Mutations in a minibinder against a DUF2384 domain-containing protein

The target is a DUF2384 domain-containing protein from Gammaproteobacteria.

Target sequence: MEDNLRHMDRSPPRFHTAEAAAAYLPTTPYSQMADLLDADIANEADIVRLTETGVGARAYKRAAKVLGFPHSLIAPETTVRRRLKENARFSEAESERLIRLARVYAEAVALFGDEAAALQWLNTPQAFIPGDAPVSPLRLSAKDSGARLVESLMRRTAHGMF

Starting binder sequence: QRRRLRRFIRQFRRAFRRYQFRAARAEEESGEEAEEELAEALFILRLFLSKFRYYRRQENAEEDDEDEELAEEVEEILEEAEA

Computed backbone of the complex, before any changes:
């Protein structure tokens, strides 16, 4: 007990090989992304292909209904409405933003083990950046840097790396 | 299942200790870095609290009184941080 007080130990604890390795390995929940987007997603190559092809209007409608985000999070509202009216695919950039949200959603569902709990958390505004207005993890995740930050926090939390 | 919950509770308590450290620093040090670290700690605490409440609903089992006290204290902290 007293040894901990005399030495500032900055080393992380060592874990048993099998259990610790499994706990710290990132897992991409492709099946949950596939379910949300109604698309064949089993690996990162499938995501690249979907981004390049563009997300379809049906997949967009499903994701927007499940996640509850406004059209303006993905593209100007008039642009989104036009794509939906024409049953058109979204551009690569627009699809990238939507798929980014889908990945964050899938990771949150895996972390919480419950879709409702994950969605509640994803949509709860937090004072994430000092001085700025509160923003939900989902809205923050529309930007690449925001999504990386949210994913990093979720993965560190899941694996005890904080 | 109980093993997973115990590991989760240990991590929740560790996150709370890190928050306490960062909160103390933020009171004694001014600056953007200290505020950003505190905001990060609060974000992580909200994540743990949300997951703790989910576990409580799923298990319907009585938790350690100290675990519930931790969750209540974190909840108050988060409510004050949002005020």
């Amino acid at each position: 007990m007293e040894d901990n007080l005399r030495h500032m130990d900055r080393s992380p604890p060592r874990f048993h090989t099998a259990e610790a390795a499994a706990a710290y390995l990132p897992t991409t929940p492709y099946s949950q992304m596939a379910d949300l987007l109604d698309a064949d997603i089993a690996n990162e190559a499938d995501i690249v292909r979907l981004t390049e092809t563009g997300v379809g209007a049906r997949a967009y409608k499903r994701a927007a209904k499940v996640l509850g985000f406004p059209h303006s999070l993905i593209a100007p509202e008039t642009t989104v409405r036009r794509r939906l009216k024409e049953n058109a695919r979204f551009s690569e950039a627009e699809s990238e933003r939507l798929i980014r949200l889908a990945r964050v959603y899938a990771e949150a569902v895996a972390l919480f083990g419950d879709e409702a709990a994950a969605l509640q958390w994803l949509n709860t505004p937090q004072a994430f950046i000092p001085g700025d207005a509160p923003v939900s993890p989902l809205r923050l995740s529309a930007k690449d840097s925001g999504a990386r930050l949210v994913e990093s926090l979720m993965r560190r939390t899941a694996h005890g790396m904080f | 299942q109980r093993r997973r919950l115990r590991r989760f509770i240990r991590q929740f308590r560790r996150a709370f200790r890190r928050y306490q450290f960062r909160a103390a620093r933020a009171e004694e040090e001014s600056g953007e870095e200290a505020e950003e670290e505190l905001a990060e700690a609060l974000f992580i605490l909200r994540l743990f609290l949300s997951k703790f409440r989910y576990y409580r609903r799923q298990e319907n089992a009585e938790e350690d009184d100290e675990d519930e006290e931790l969750a209540e204290e974190v909840e108050e902290i988060l409510e004050e941080a949002e005020a």

All structures and outcomes described here are computed predictions, plausible but untested by experiment.

The mutant p.Arg46Lys + p.Tyr54Lys ranks worse than the starting design, which remains the reference. Both positions lie on the binder's second helix, where Arg46 hydrogen-bonds to target Gln126, and Tyr54 lies against target Gly113 and Asp114, bonding to the Gly113 backbone. The mutant cannot be placed reliably on the target. Lysine may be a poor substitute for either flat polar group.

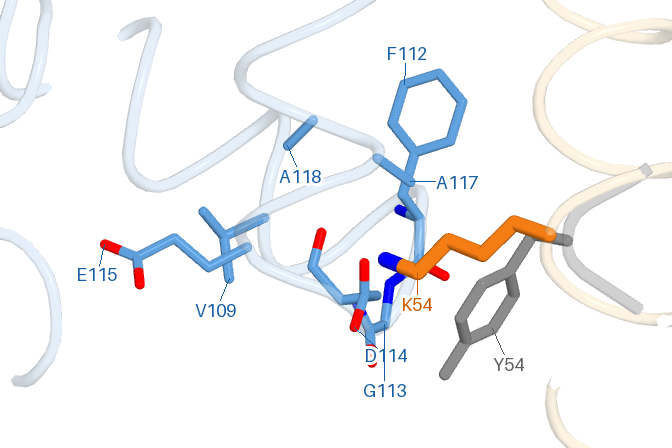
Binder p.Tyr54Lys, overlaid on the earlier pose near target Gly113 and Asp114, with the old side chain gray, the new one orange and target residues blue. Each close-up shows one of several predicted models, with close polar atoms joined by dashes; the text goes by what most predictions agree on, which may be fewer bonds.

With p.Glu40Thr + p.Phe48Leu, the binder scores about level with the reference, which is kept. Glu40 forms a salt bridge with target Arg156 and touches Leu153, whereas neutral Thr40 only rests against Arg156. Leu48 keeps target Thr157 but loses Phe162. The binder moves somewhat, its Phe43 leaving target Trp121 and its Gln11 bonding to the Thr157 backbone, which may offset the losses.

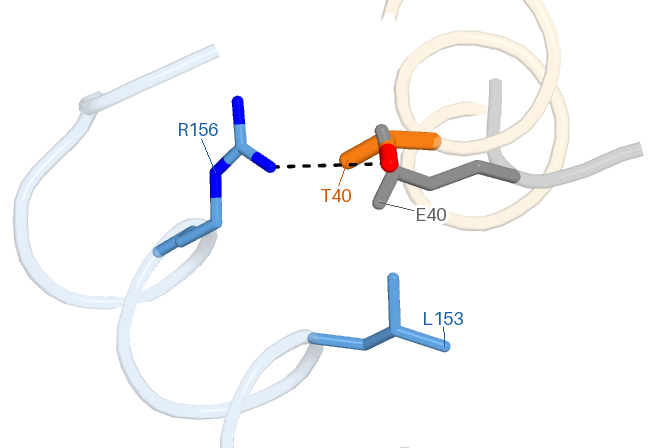
Binder p.Glu40Thr beside target Leu153 and Arg156.

The pair p.Glu35Gly + p.Leu47Val also leaves the ranking essentially unchanged and is not retained. Gly35 gives up the contact with target Pro130. Leu47 sits in a largely hydrophobic patch of target Leu111, Phe112, Trp121 and Thr157, while the shorter valine meets Leu111, Phe112 and Met161. The binder docks differently, so this says little about valine in the original arrangement.

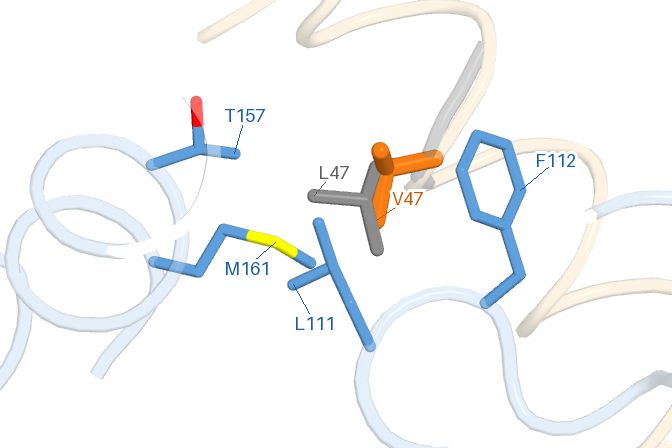
Binder p.Leu47Val near target Leu111, Phe112, Thr157 and Met161, with the old binder overlaid on the new pose.

The mutant p.Gln11Asp + p.Phe43Ile ranks better and becomes the reference. On the first helix, Gln11 lies against target Phe162, which Asp11 only grazes. Phe43 spans target Trp121, Gln126, Phe128 and Leu153, and Ile43 keeps just Phe128 as the binder adjusts its position. These reduced contacts do not explain the gain, although a smaller residue at 43 might let the helix settle more comfortably.

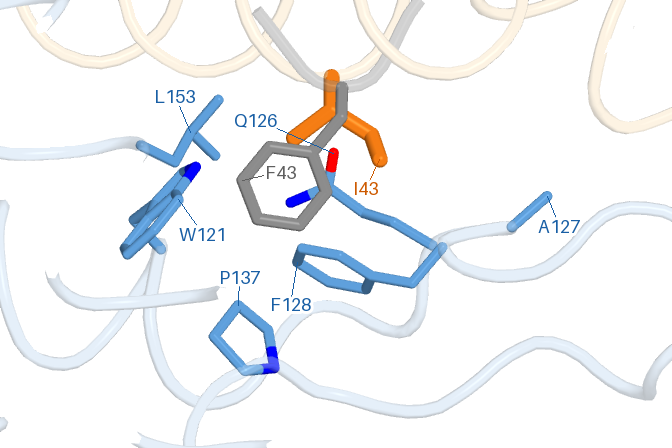
Binder p.Phe43Ile among target Trp121, Gln126, Phe128 and Leu153.

Adding p.Arg46Tyr + p.Lys51Arg gives what is expected to be a stronger binder, and both mutations are carried forward. Arg46 touches only target Gln126 in the reference, whereas the tyrosine also reaches Trp121 and Thr124. Arg51 lies against target Leu111 and Phe112, without the hydrogen bond Lys51 makes to the Leu111 backbone. Binder Ile44 also gains target Thr157. Broader coverage of this surface may account for the improvement, though neither mutation is tested alone.

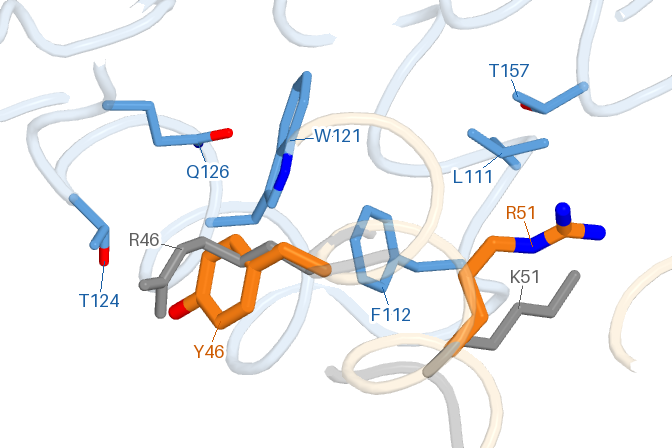
Binder p.Arg46Tyr + p.Lys51Arg with target Leu111, Phe112, Trp121, Thr124 and Gln126.

The combination p.Arg7Lys + p.Leu47Tyr scores far below the reference and is dropped. Neither residue at 7 makes a lasting target contact, which points toward position 47. Tyr47 retains target Phe112, Trp121 and Thr157 but loses Leu111, as does binder Arg51, and the binder is displaced. A bulky ring with a polar hydroxyl probably fits this hydrophobic patch poorly.

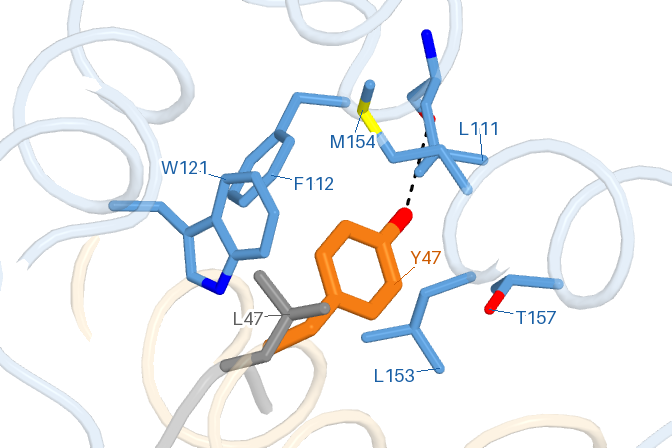
Binder p.Leu47Tyr among target Leu111, Phe112, Trp121 and Thr157.

The single mutation p.Arg18Ser ranks better and joins the reference. On the first helix, serine keeps arginine's hydrogen bond to the backbone of Phe162, the target's last residue, but no longer lies against it. Binder Glu35 and Glu40 regain target Pro130 and Leu153, and Arg51 bonds to the Leu111 backbone. Meanwhile binder Arg14 loses its bond to the Phe162 backbone, and Ile44 leaves Thr157. A short polar side chain may supply the bond while letting the second helix seat better.

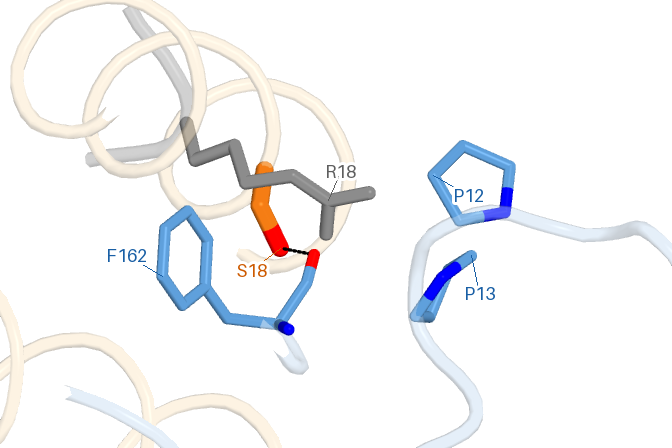
Binder p.Arg18Ser near target Pro12, Pro13 and Phe162.

For p.Arg14Tyr + p.Phe48Pro, the prediction is a much weaker binder, and the reference stands. Arg14 bonds to the backbone of target Gly160 and flanks Phe162, while Phe48 covers Thr157 and Phe162. No dependable placement emerges for the mutant. Proline lacks the amide hydrogen a helix needs and probably distorts the second helix, though losing Arg14 may also contribute.

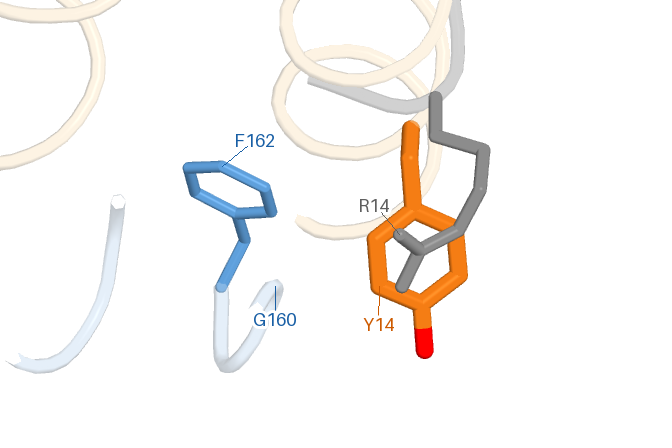
Binder p.Arg14Tyr beside target Gly160 and Phe162.

On its own, p.Ser50Tyr ranks worse and is discarded. Ser50 touches only target Phe112, whereas tyrosine adds Gln120, Trp121 and a hydrogen bond to Thr124. However, binder Tyr46 loses Trp121, and Arg51 loses its bond to the Leu111 backbone. The two tyrosines, a helical turn apart, appear to compete for the same surface.

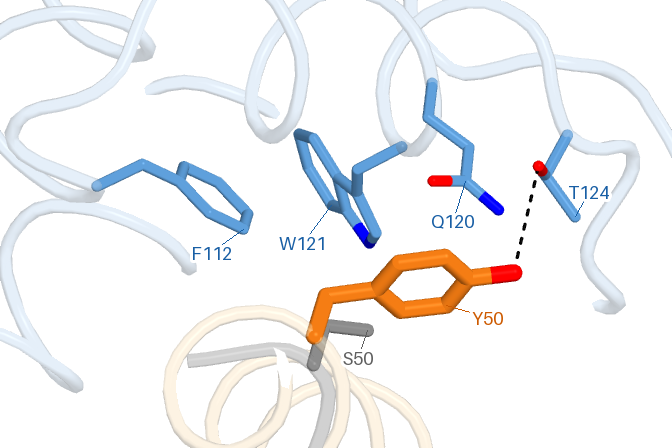
Binder p.Ser50Tyr with target Phe112, Gln120, Trp121 and Thr124.

The mutant p.Leu47Phe + p.Phe48Ile scores far below the reference and is not kept. Phe47 preserves leucine's contacts, which now include target Met154, and adds Leu153, while Ile48 still meets Thr157 and Phe162. Binder Tyr55 gains a bond to the target Phe112 backbone, but Glu40 no longer rests on Leu153, nor Arg51 on Leu111. The contacts hardly explain so large a fall. Crowding at 47 and β-branching at 48 are both possible causes.

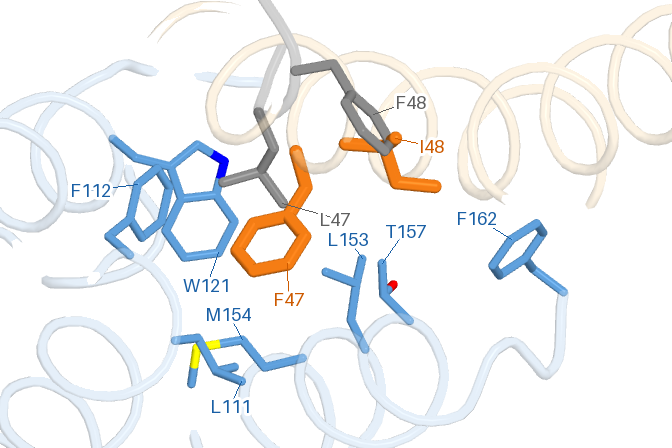
Binder p.Leu47Phe + p.Phe48Ile against target Leu111, Phe112, Trp121, Leu153, Met154, Thr157 and Phe162.

Introducing p.Gln1Asp + p.Glu82Ala makes no appreciable difference to the ranking, so the reference is unchanged. Position 1 is at the binder's N-terminus and position 82 is at the end of its third helix. Neither engages the target steadily before or after mutation.

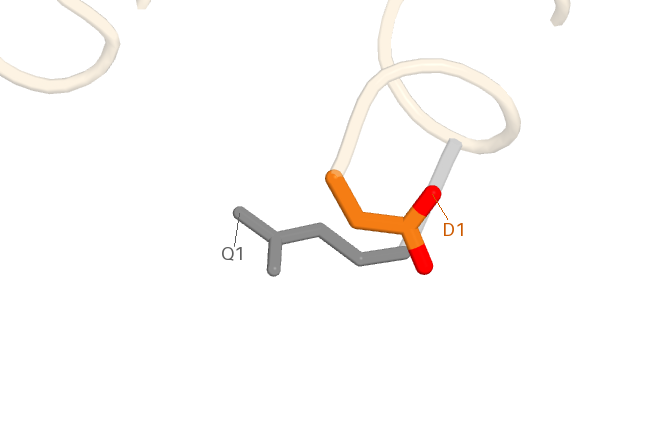
Binder p.Gln1Asp, with no target residue near enough to be drawn.

The pair p.Glu40Ile + p.Tyr54Asp ranks far worse and is set aside. Ile40 still touches target Leu153 and Arg156 but cannot form the salt bridge. Asp54 loses tyrosine's contact with target Asp114, which it may repel, and the binder adopts another orientation. Since the earlier Thr40 mutant loses the salt bridge without a net penalty, position 54 is a plausible contributor.

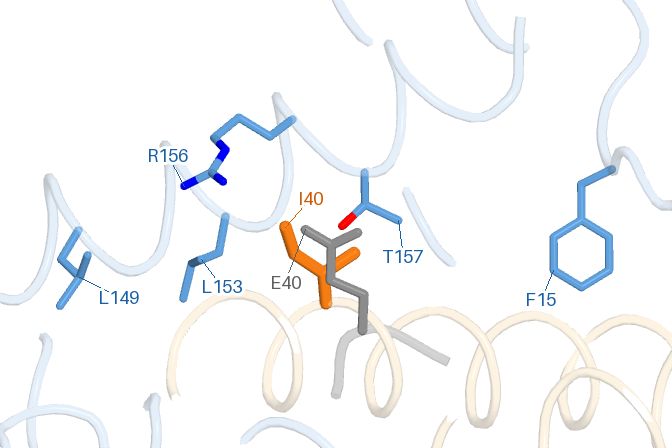
Binder p.Glu40Ile near target Leu153 and Arg156.

With p.Ala15Leu + p.Leu47Ile, the binder is expected to be much weaker, and neither mutation is retained. Leu15 touches target Phe162, as alanine does. Ile47 loses target Met154 but keeps the rest of its patch. Binder Arg22 gains a bond to the Phe162 backbone, and Ile44 gains Arg156 and Thr157, so the contacts give no clear reason for the drop. Extra bulk at 15 or altered shape at 47 could be responsible.

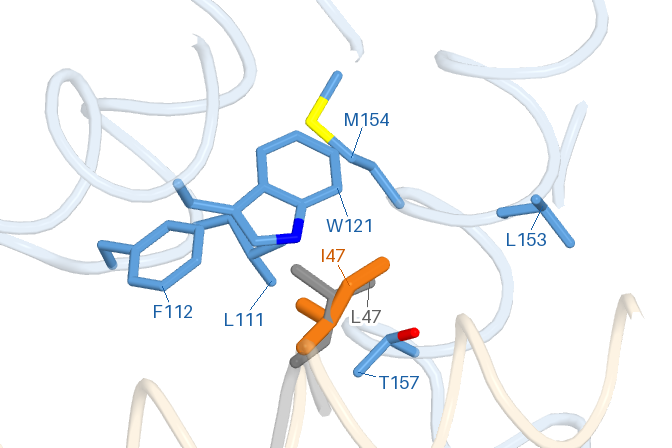
Binder p.Leu47Ile among target Leu111, Phe112, Trp121, Met154 and Thr157.

The single mutant p.Ile44Arg scores far below the reference, which stays in place. Ile44 lies against target Leu153 and Phe162, and with arginine the complex has no trustworthy arrangement. A long, charged side chain probably cannot be accommodated between these hydrophobic residues, particularly near the like charge of target Arg156.

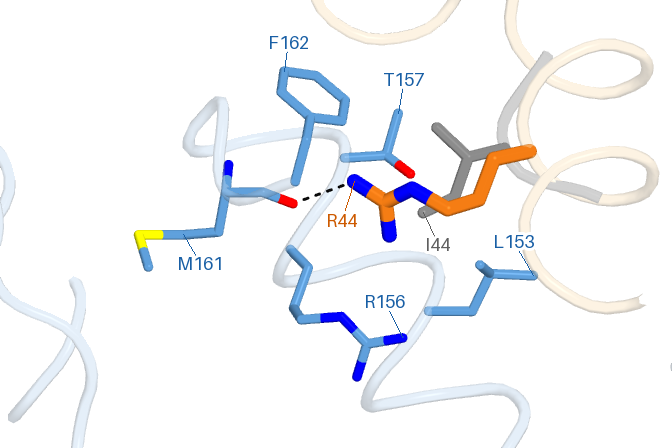
Binder p.Ile44Arg near target Leu153, Arg156 and Phe162.

The mutant p.Glu35Leu + p.Tyr46Leu ranks worse and is not adopted. Leu35 keeps the contact with target Pro130, but Leu46 only brushes Gln126, leaving Trp121 and Thr124. As the binder moves, its Ile44 gains target Arg156 and Thr157, and its Ser18 loses the bond to the Phe162 backbone. Leucine probably lacks the reach and flat face of tyrosine at 46.

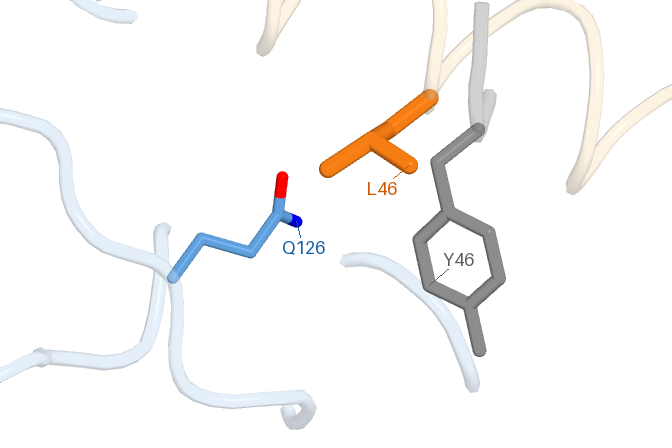
Binder p.Tyr46Leu beside target Gln126, with the old binder overlaid on the new pose.

The best design overall carries p.Gln11Asp + p.Arg18Ser + p.Phe43Ile + p.Arg46Tyr + p.Lys51Arg. It ranks far better than the starting design, and its interface is predicted with confidence.

Final binder sequence: QRRRLRRFIRDFRRAFRSYQFRAARAEEESGEEAEEELAEALIILYLFLSRFRYYRRQENAEEDDEDEELAEEVEEILEEAEA

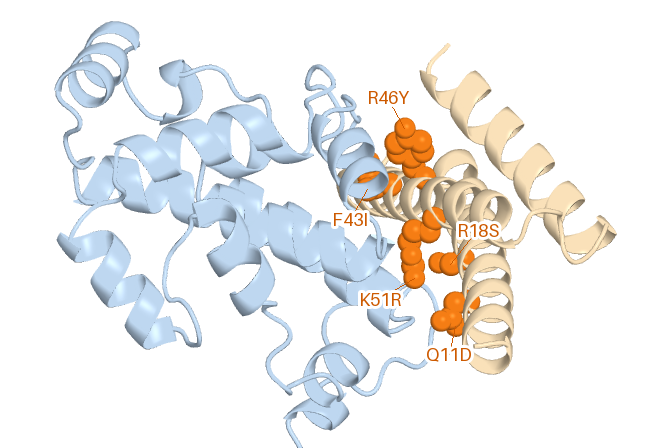
The final complex, with the target pale blue, the binder pale orange and side chains that differ from the start as orange spheres.

For this target, the predictions favor a binder helix with a hydrophobic center. Binder Leu47 sits against target Leu111, Phe112, Trp121, Met154 and Thr157, with Ile43 on Phe128 and Leu153, Ile44 on Leu153 and Phe162, and Phe48 on Thr157 and Phe162. Around this center, they favor tyrosine at 46 reaching target Trp121, a small residue at 50, Arg51 at the Leu111 backbone and Tyr54 beside Asp114. Glu40 pairs with target Arg156, although that salt bridge seems dispensable. On the first helix, Arg14 and the short, polar Ser18 bond to the target's C-terminal backbone, with Ala15 against Phe162.

The clearest things to avoid are arginine at 44 and tyrosine at 50, each tested alone. Paired mutations also argue, less directly, against aromatics or isoleucine at 47, proline or isoleucine at 48, lysine or leucine at 46, and charged residues at 54. Throughout, the predictions favor side chains that fit alongside their neighbors over those that merely touch more of the target.